Student: The target is a DUF3168 domain-containing protein from Bacillales: MIQTAMAELQKGIYERLSTDTALAKKVTGVFDYIGEDQLHPYVTVNEPISLPYNTKQSFGEELSIVINSWSTYAGKKESYDILNHCLSALSKKIEMTGFVIKKVDVDTIQVIDDADSRIKHGILRMKYVIQNN

The starting design is a 70-residue minibinder: GEYIDAAALATPEGATEQYIRLRRDLILGLISRERARRIARAMLRIVRAQPYDPRDKRALERALRRLIRQ

Predicted complex (target, then binder):
């Protein structure tokens, strides 16, 4: 059976970040989109981007996913702190029914100023190589 | 624990901290959903009465309403 892991990966990341004790002390919430009047600081999880990564045995994917921090702290320290908590939370194994994670990489980490100058936008891009089980 | 602290709720920063604590404890199962909703409703009434900047007030109200709906 050929299945994409996109939904299961996003769900797994969302749940891990939402329930991590250290991150929960630092943010107002973890969300899958940005709305106006969102209470800062918070984290959002983007939809993954999938590229095929097949083997002879099964369908596989390289999934790229962005985790965002949104902070109004005057400076970038709070954004870096939140991203470090996200990294720590995501260092724990994510369980996914029907899929196996073969490799996890941190692709990029950066904090940029948003168009709204009060907002600092942290960007953590993760890469996962996942095979159907 | 204590979630309704009049001094903390007098500022949007203090209110945010109380909200973060309430949300955390609900997620960890340290309080029931029913109790969390009652506390969130009480916070919402107090927040509505504060002379916060409108953007801060809207953000806090939205967060509290979301918690009540869950």
């Amino acid at each position: 059976m050929i299945q994409t892991a996109m939904a299961e990966l996003q769900k797994g990341i969302y749940e891990r970040l939402s329930t991590d004790t250290a991150l929960a002390k630092k943010v107002t919430g973890v969300f899958d989109y940005i709305g106006e009047d969102q209470l800062h600081p918070y984290v959002t999880v983007n939809e993954p981007i999938s590229l095929p990564y097949n083997t002879k045995q099964s369908f596989g994917e390289e999934l790229s996913i962005v985790i965002n921090s949104w902070s109004t702290y005057a400076g970038k320290k709070e954004s870096y702190d939140i991203l470090n908590h996200c990294l720590s939370a995501l260092s724990k194994k994510i369980e996914m029914t029907g899929f196996v994670i073969k490799k996890v990489d941190v692709d990029t980490i950066q904090v940029i100023d948003d168009a709204d100058s009060r907002i600092k936008h942290g960007i953590l891009r993760m890469k996962y190589v996942i095979q159907n089980n | 624990g204590e979630y309704i602290d009049a001094a903390a709720l007098a500022t949007p920063e203090g209110a945010t901290e109380q909200y973060i604590r309430l949300r955390r404890d609900l997620i960890l199962g340290l309080i029931s959903r029913e109790r969390a909703r009652r506390i969130a409703r009480a916070m919402l009434r107090i927040v509505r009465a504060q002379p916060y900047d409108p953007r801060d007030k809207r953000a806090l109200e939205r967060a509290l309403r979301r918690l009540i709906r869950q």

Where is the site?

Tutor: It spans a helical patch of the target, including Thr19, Thr21, Ala24 and Lys25, and loops carrying Val27 to Phe31, Glu36 to Pro41, and Arg118. Every structure and outcome here is computed, not measured.

Student: The first trial puts Arg24His and Leu28Ala into the binder's second helix. What do the old residues touch?

Tutor: That is unclear, since the starting design has no reliable placement. The variant comes out far ahead in the prediction and becomes the running best. His24 rests against target Thr21, Ala24 and Lys25, while Ala28 grazes target Thr21. Less positive charge near that lysine may help, as may less bulk, but the substitutions cannot be separated.

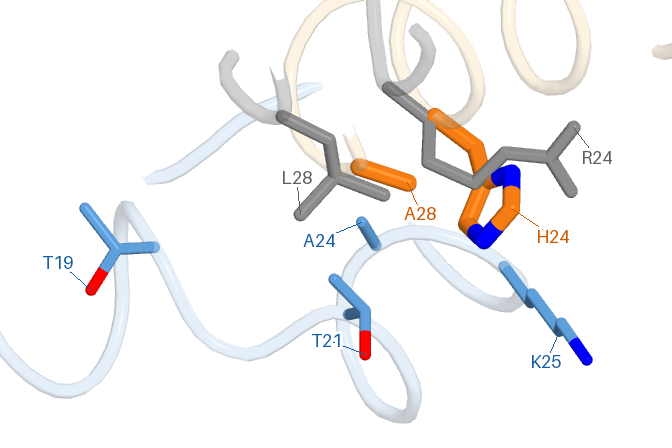
Arg24His and Leu28Ala by target Thr21, Ala24 and Lys25, with old side chains gray, new ones orange and target residues blue. Only one of the repeated predictions is pictured each time, with dashes for its possible hydrogen bonds; a bond that most other predictions lack is treated as absent in the text.

Student: What about Ala28Ser with Arg62Lys?

Tutor: Ala28 grazes target Thr21, and Arg62, in the fourth helix, hydrogen-bonds to the backbone of target Glu36. The prediction is about level, so the running best stands. Both contacts persist, probably because serine stays small and lysine also donates hydrogen bonds.

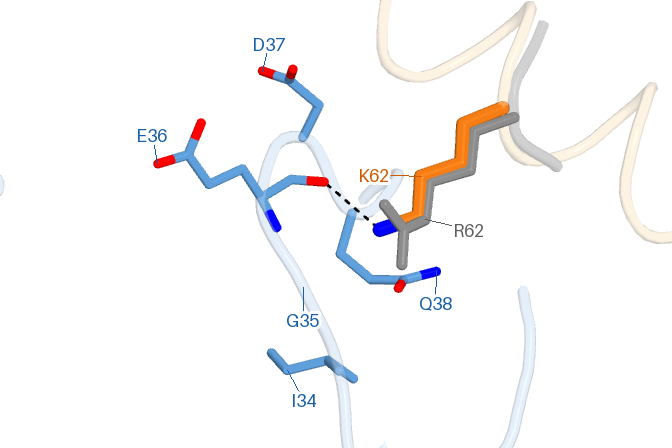
Arg62Lys near target Glu36 and Asp37.

Student: And Ile20Asp with Ala28Arg?

Tutor: Ile20 nestles against target Lys25, Val27 and Thr28, while Ala28 sits at the edge. This variant falls far behind, with no dependable placement. Burying a charge in place of isoleucine is probably costly, and arginine may crowd the edge.

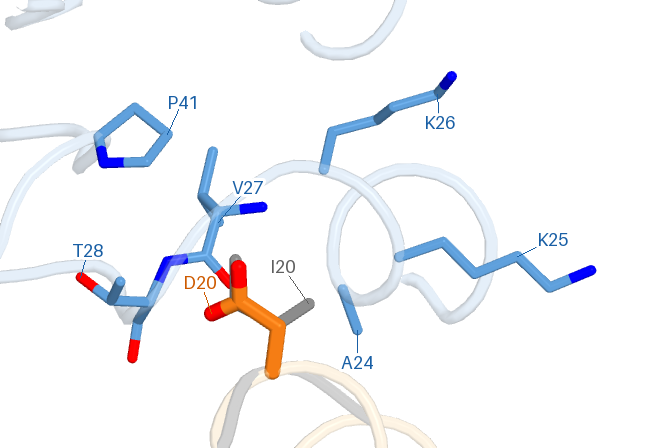
Ile20Asp overlaid on the earlier pose, by target Lys25, Val27 and Thr28.

Student: How do Arg55Met and Ala59Val fare?

Tutor: Arg55 lies near the similarly charged target Arg118, and Ala59 touches target Leu39. They finish about even and are not kept. Met55 brushes target Asp37, and Val59 reaches target Asp37, Gln38 and Leu39. However, binder Arg58 loses its salt bridge to target Asp37, and binder Tyr19 leaves target Leu39, so gains and losses may cancel.

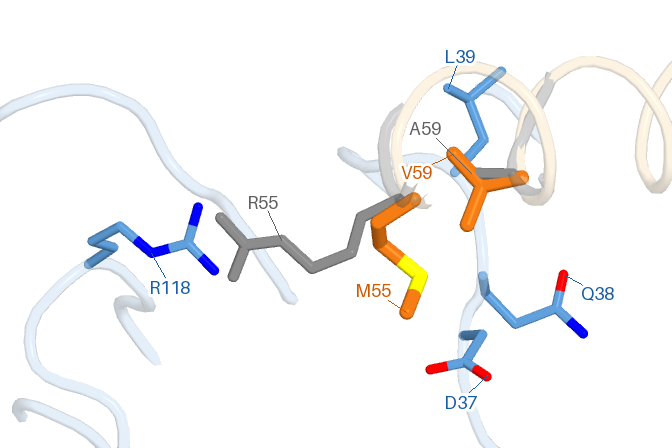
Arg55Met and Ala59Val among target Asp37, Gln38, Leu39 and Arg118.

Student: What happens with Arg23Lys and Leu60Thr?

Tutor: Arg23 hydrogen-bonds to the target backbone at Val27 and Thr28 and lies against Thr28 and Gly29. Leu60 meets target Leu39. The prediction puts this pair far behind. Both replacements only skim their partners, and the backbone bonds vanish, though salt bridges form elsewhere. Lysine probably cannot match arginine's spread of donors, and threonine offers less nonpolar surface.

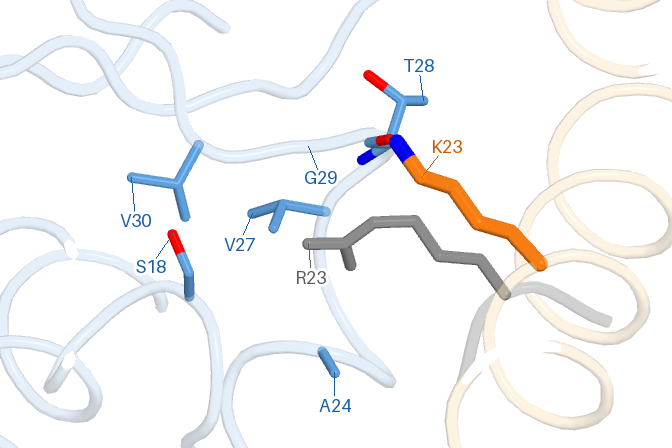
Arg23Lys beside target Val27, Thr28 and Gly29.

Student: And Ile20Asn with His24Asp?

Tutor: The old residues both touch target Lys25 and its neighbors. The variant lands far behind, without a trustworthy pose. Even a negative charge near that lysine brings no rescue, suggesting that this patch depends on close packing.

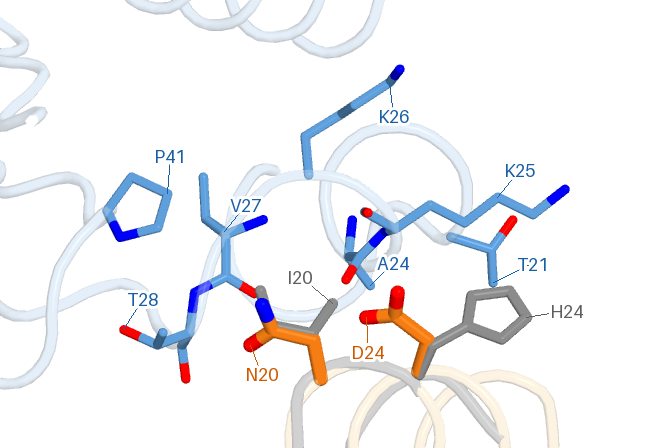
Ile20Asn and His24Asp overlaid on the earlier pose, by target Thr21, Lys25 and Val27.

Student: What of Thr16Tyr with Arg23Lys?

Tutor: Thr16 touches target Leu39, and Arg23 holds the target's loop backbone. This trial comes out far behind, and its placement is uncertain. Lysine is again suspect, though tyrosine may also be too large.

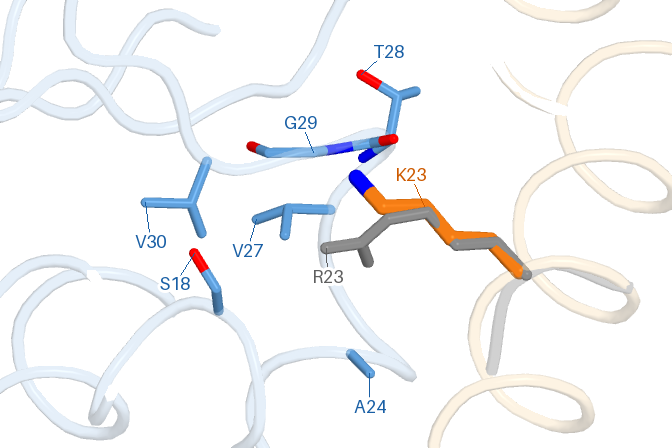
Arg23Lys overlaid on the earlier pose, by target Val27, Thr28 and Gly29.

Student: How about Tyr19Leu and Leu60Tyr?

Tutor: Tyr19 lies against target Thr28 and Leu39, sharing the latter with binder Leu60. The pair comes out behind. Both replacements keep those partners, but binder Thr16 loses target Leu39, perhaps because the redistributed bulk fits less well.

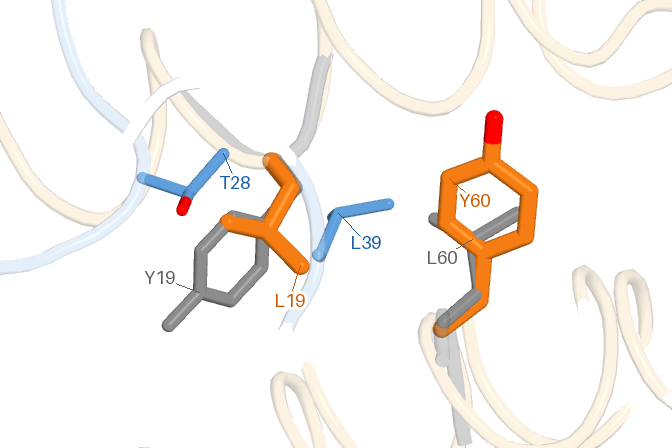
Tyr19Leu and Leu60Tyr around target Thr28 and Leu39.

Student: And Ile20Asp with Arg58Val?

Tutor: Ile20 covers the patch around target Val27, and Arg58 forms a salt bridge with target Asp37. The variant trails far behind, with no reliable pose. Valine cannot make that bridge, but the recurring pattern also points to the polar residue at binder position 20.

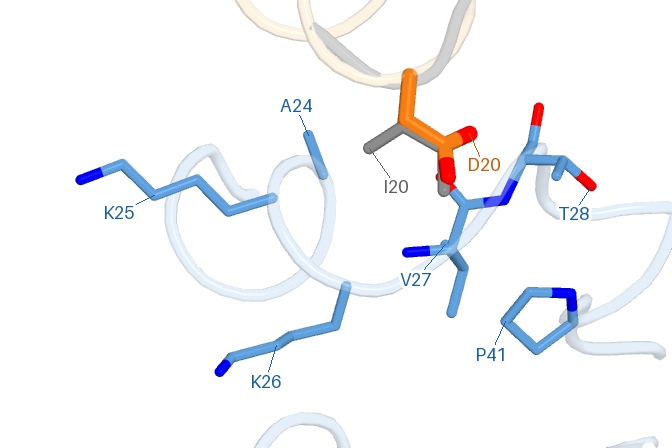
Ile20Asp overlaid on the earlier pose, near target Lys25, Val27 and Thr28.

Student: What do Arg23Asn and His24Asn do?

Tutor: Arg23 bonds to the target's loop, and His24 leans on its helix. The prediction places the variant far behind. Asn23 makes no lasting contact, while Asn24 hydrogen-bonds to the backbone of target Ala24. Asparagine seems too short to reach the loop, and new salt bridges from the binder's fourth helix apparently cannot compensate.

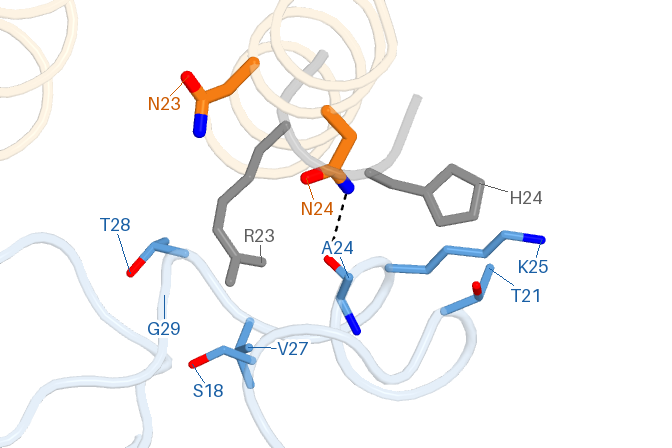
Arg23Asn and His24Asn by target Ala24, Val27 and Thr28.

Student: What about Ile4Leu with Tyr19Phe?

Tutor: Ile4, in a loop, has no regular target partner, while Tyr19 touches target Thr28 and Leu39. This pair comes out ahead and becomes the running best. Leu4 remains off the interface, and Phe19 keeps the same partners. Dropping the hydroxyl may suit these largely nonpolar surroundings, but the contacts do not explain the gain, and neither substitution is tested alone.

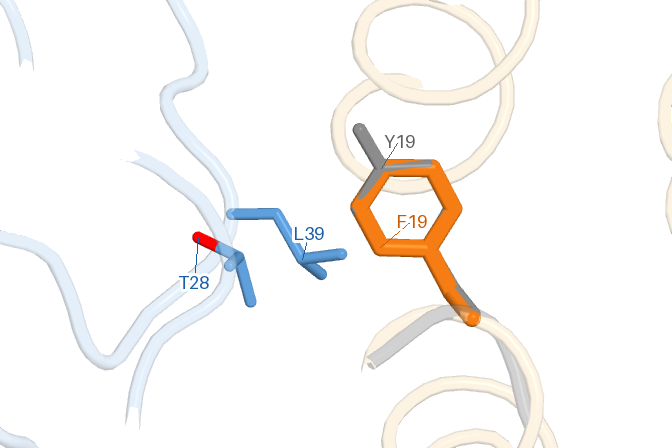
Tyr19Phe beside target Thr28 and Leu39.

Student: And Ala8Val with Pro12Ala?

Tutor: Ala8, in the first helix, and Pro12, in the second, make no consistent target contact. The result is roughly a tie, so neither change is kept. The replacements also stay off the interface, which probably explains it.

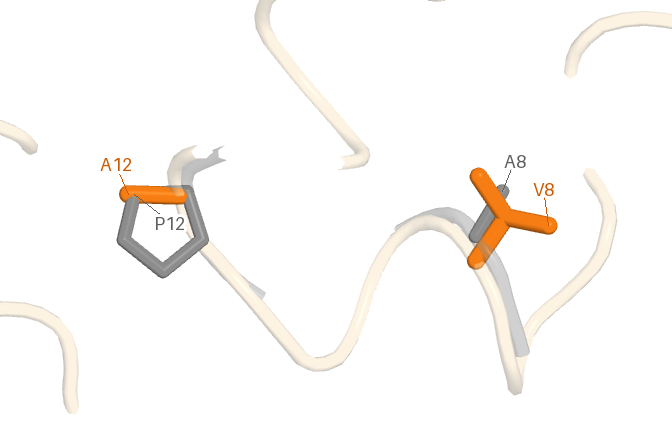
Ala8Val and Pro12Ala, with no target residue close enough to draw.

Student: How do Arg23Leu and Ala63Met fare?

Tutor: Arg23 bonds to the backbone of target Val27 and Thr28, and Ala63 meets target Leu39. The design drops far behind and has no convincing placement. Leucine's side chain cannot donate hydrogen bonds, and methionine may overfill alanine's space.

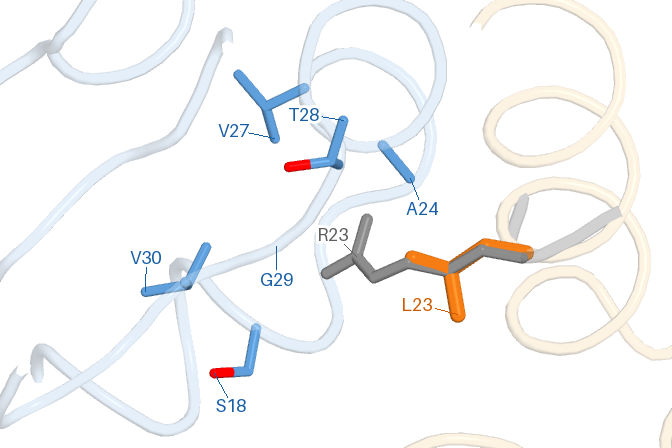
Arg23Leu overlaid on the earlier pose, by target Val27, Thr28 and Gly29.

Student: What of Ala28Lys with Ala59Val?

Tutor: Ala28 skims target Thr21, and Ala59 touches target Leu39. The variant finishes behind. Lys28 presses on target Thr21 and Val59 again spans target Asp37 to Leu39. Binder Arg58 loses its packing against target Asp37, and binder Arg62 shifts its backbone bond from target Glu36 to Asp37. Since valine appears in an earlier tie, lysine may be the burden, though that tie involves other differences.

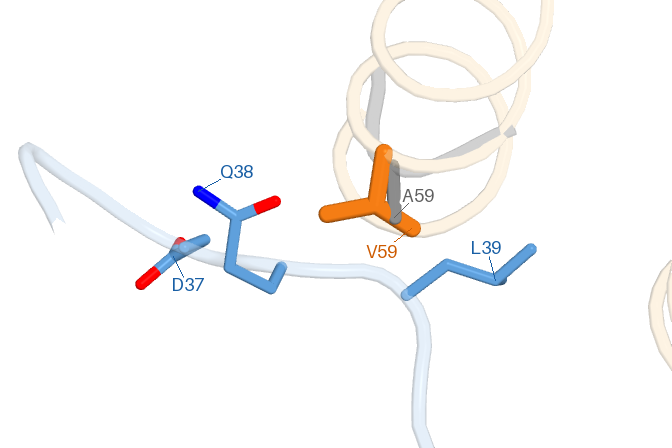
Ala59Val beside target Asp37, Gln38 and Leu39.

Student: And Ile20Phe with Ile27Leu?

Tutor: Ile20 fits against target Lys25, Val27 and Thr28, and Ile27 against target Thr19. The prediction leaves this pair far behind, with no settled pose. Both replacements are hydrophobic, so shape probably matters at one or both positions.

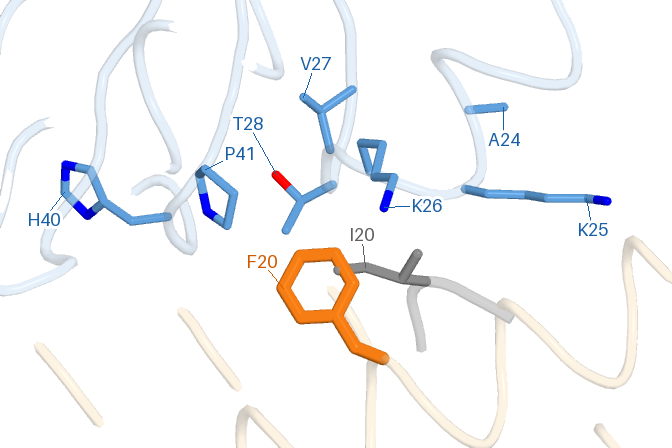
Ile20Phe near target Lys25, Val27 and Thr28.

Student: What about Glu2Asn and Gln18Ser?

Tutor: Neither Glu2, in a loop, nor Gln18, in the second helix, holds a target contact. The variant comes out about level and is not kept. The new residues also lack steady partners, which is probably why little changes.

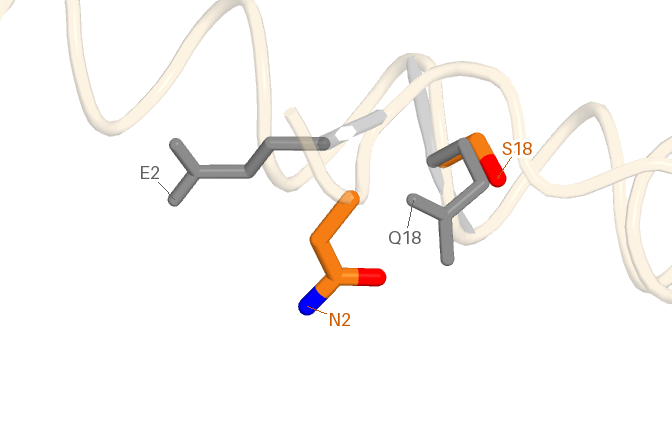
Glu2Asn and Gln18Ser, with no target residue close enough to draw.

Student: Which design is best overall?

Tutor: The one carrying Ile4Leu, Tyr19Phe, Arg24His and Leu28Ala, which has a confidently modelled interface and is far ahead of the start in the prediction: GEYLDAAALATPEGATEQFIRLRHDLIAGLISRERARRIARAMLRIVRAQPYDPRDKRALERALRRLIRQ

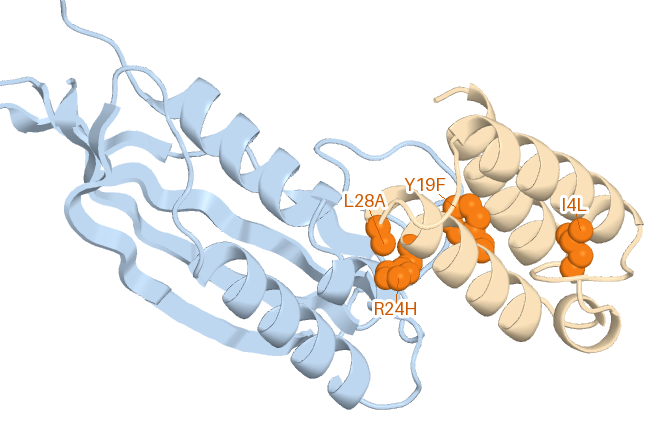
The final complex, with the target pale blue, the binder pale orange and side chains differing from the start as orange spheres.

Student: What does this target want from a binder?

Tutor: The predictions favor two helices sharing the interface, though paired substitutions leave individual roles inferred. In the binder's second helix, they favor Arg23 for bonding to the target's loop backbone and Ile20 for closely fitted nonpolar packing. His24 and Ile27 lie against the target's helix, with a small residue favored at binder position 28.

Around target Leu39, they favor a largely nonpolar cradle of binder Thr16, Phe19, Ala59, Leu60 and Ala63. Binder Arg58 pairs with target Asp37, binder Arg62 bonds to the backbone of target Glu36, and binder Arg66 rests on target Phe31.

They disfavor variants that replace binder Arg23, put polar or aromatic residues at position 20, or put long, positive side chains at 28. Extra salt bridges elsewhere do not appear to make up for losing the central contacts.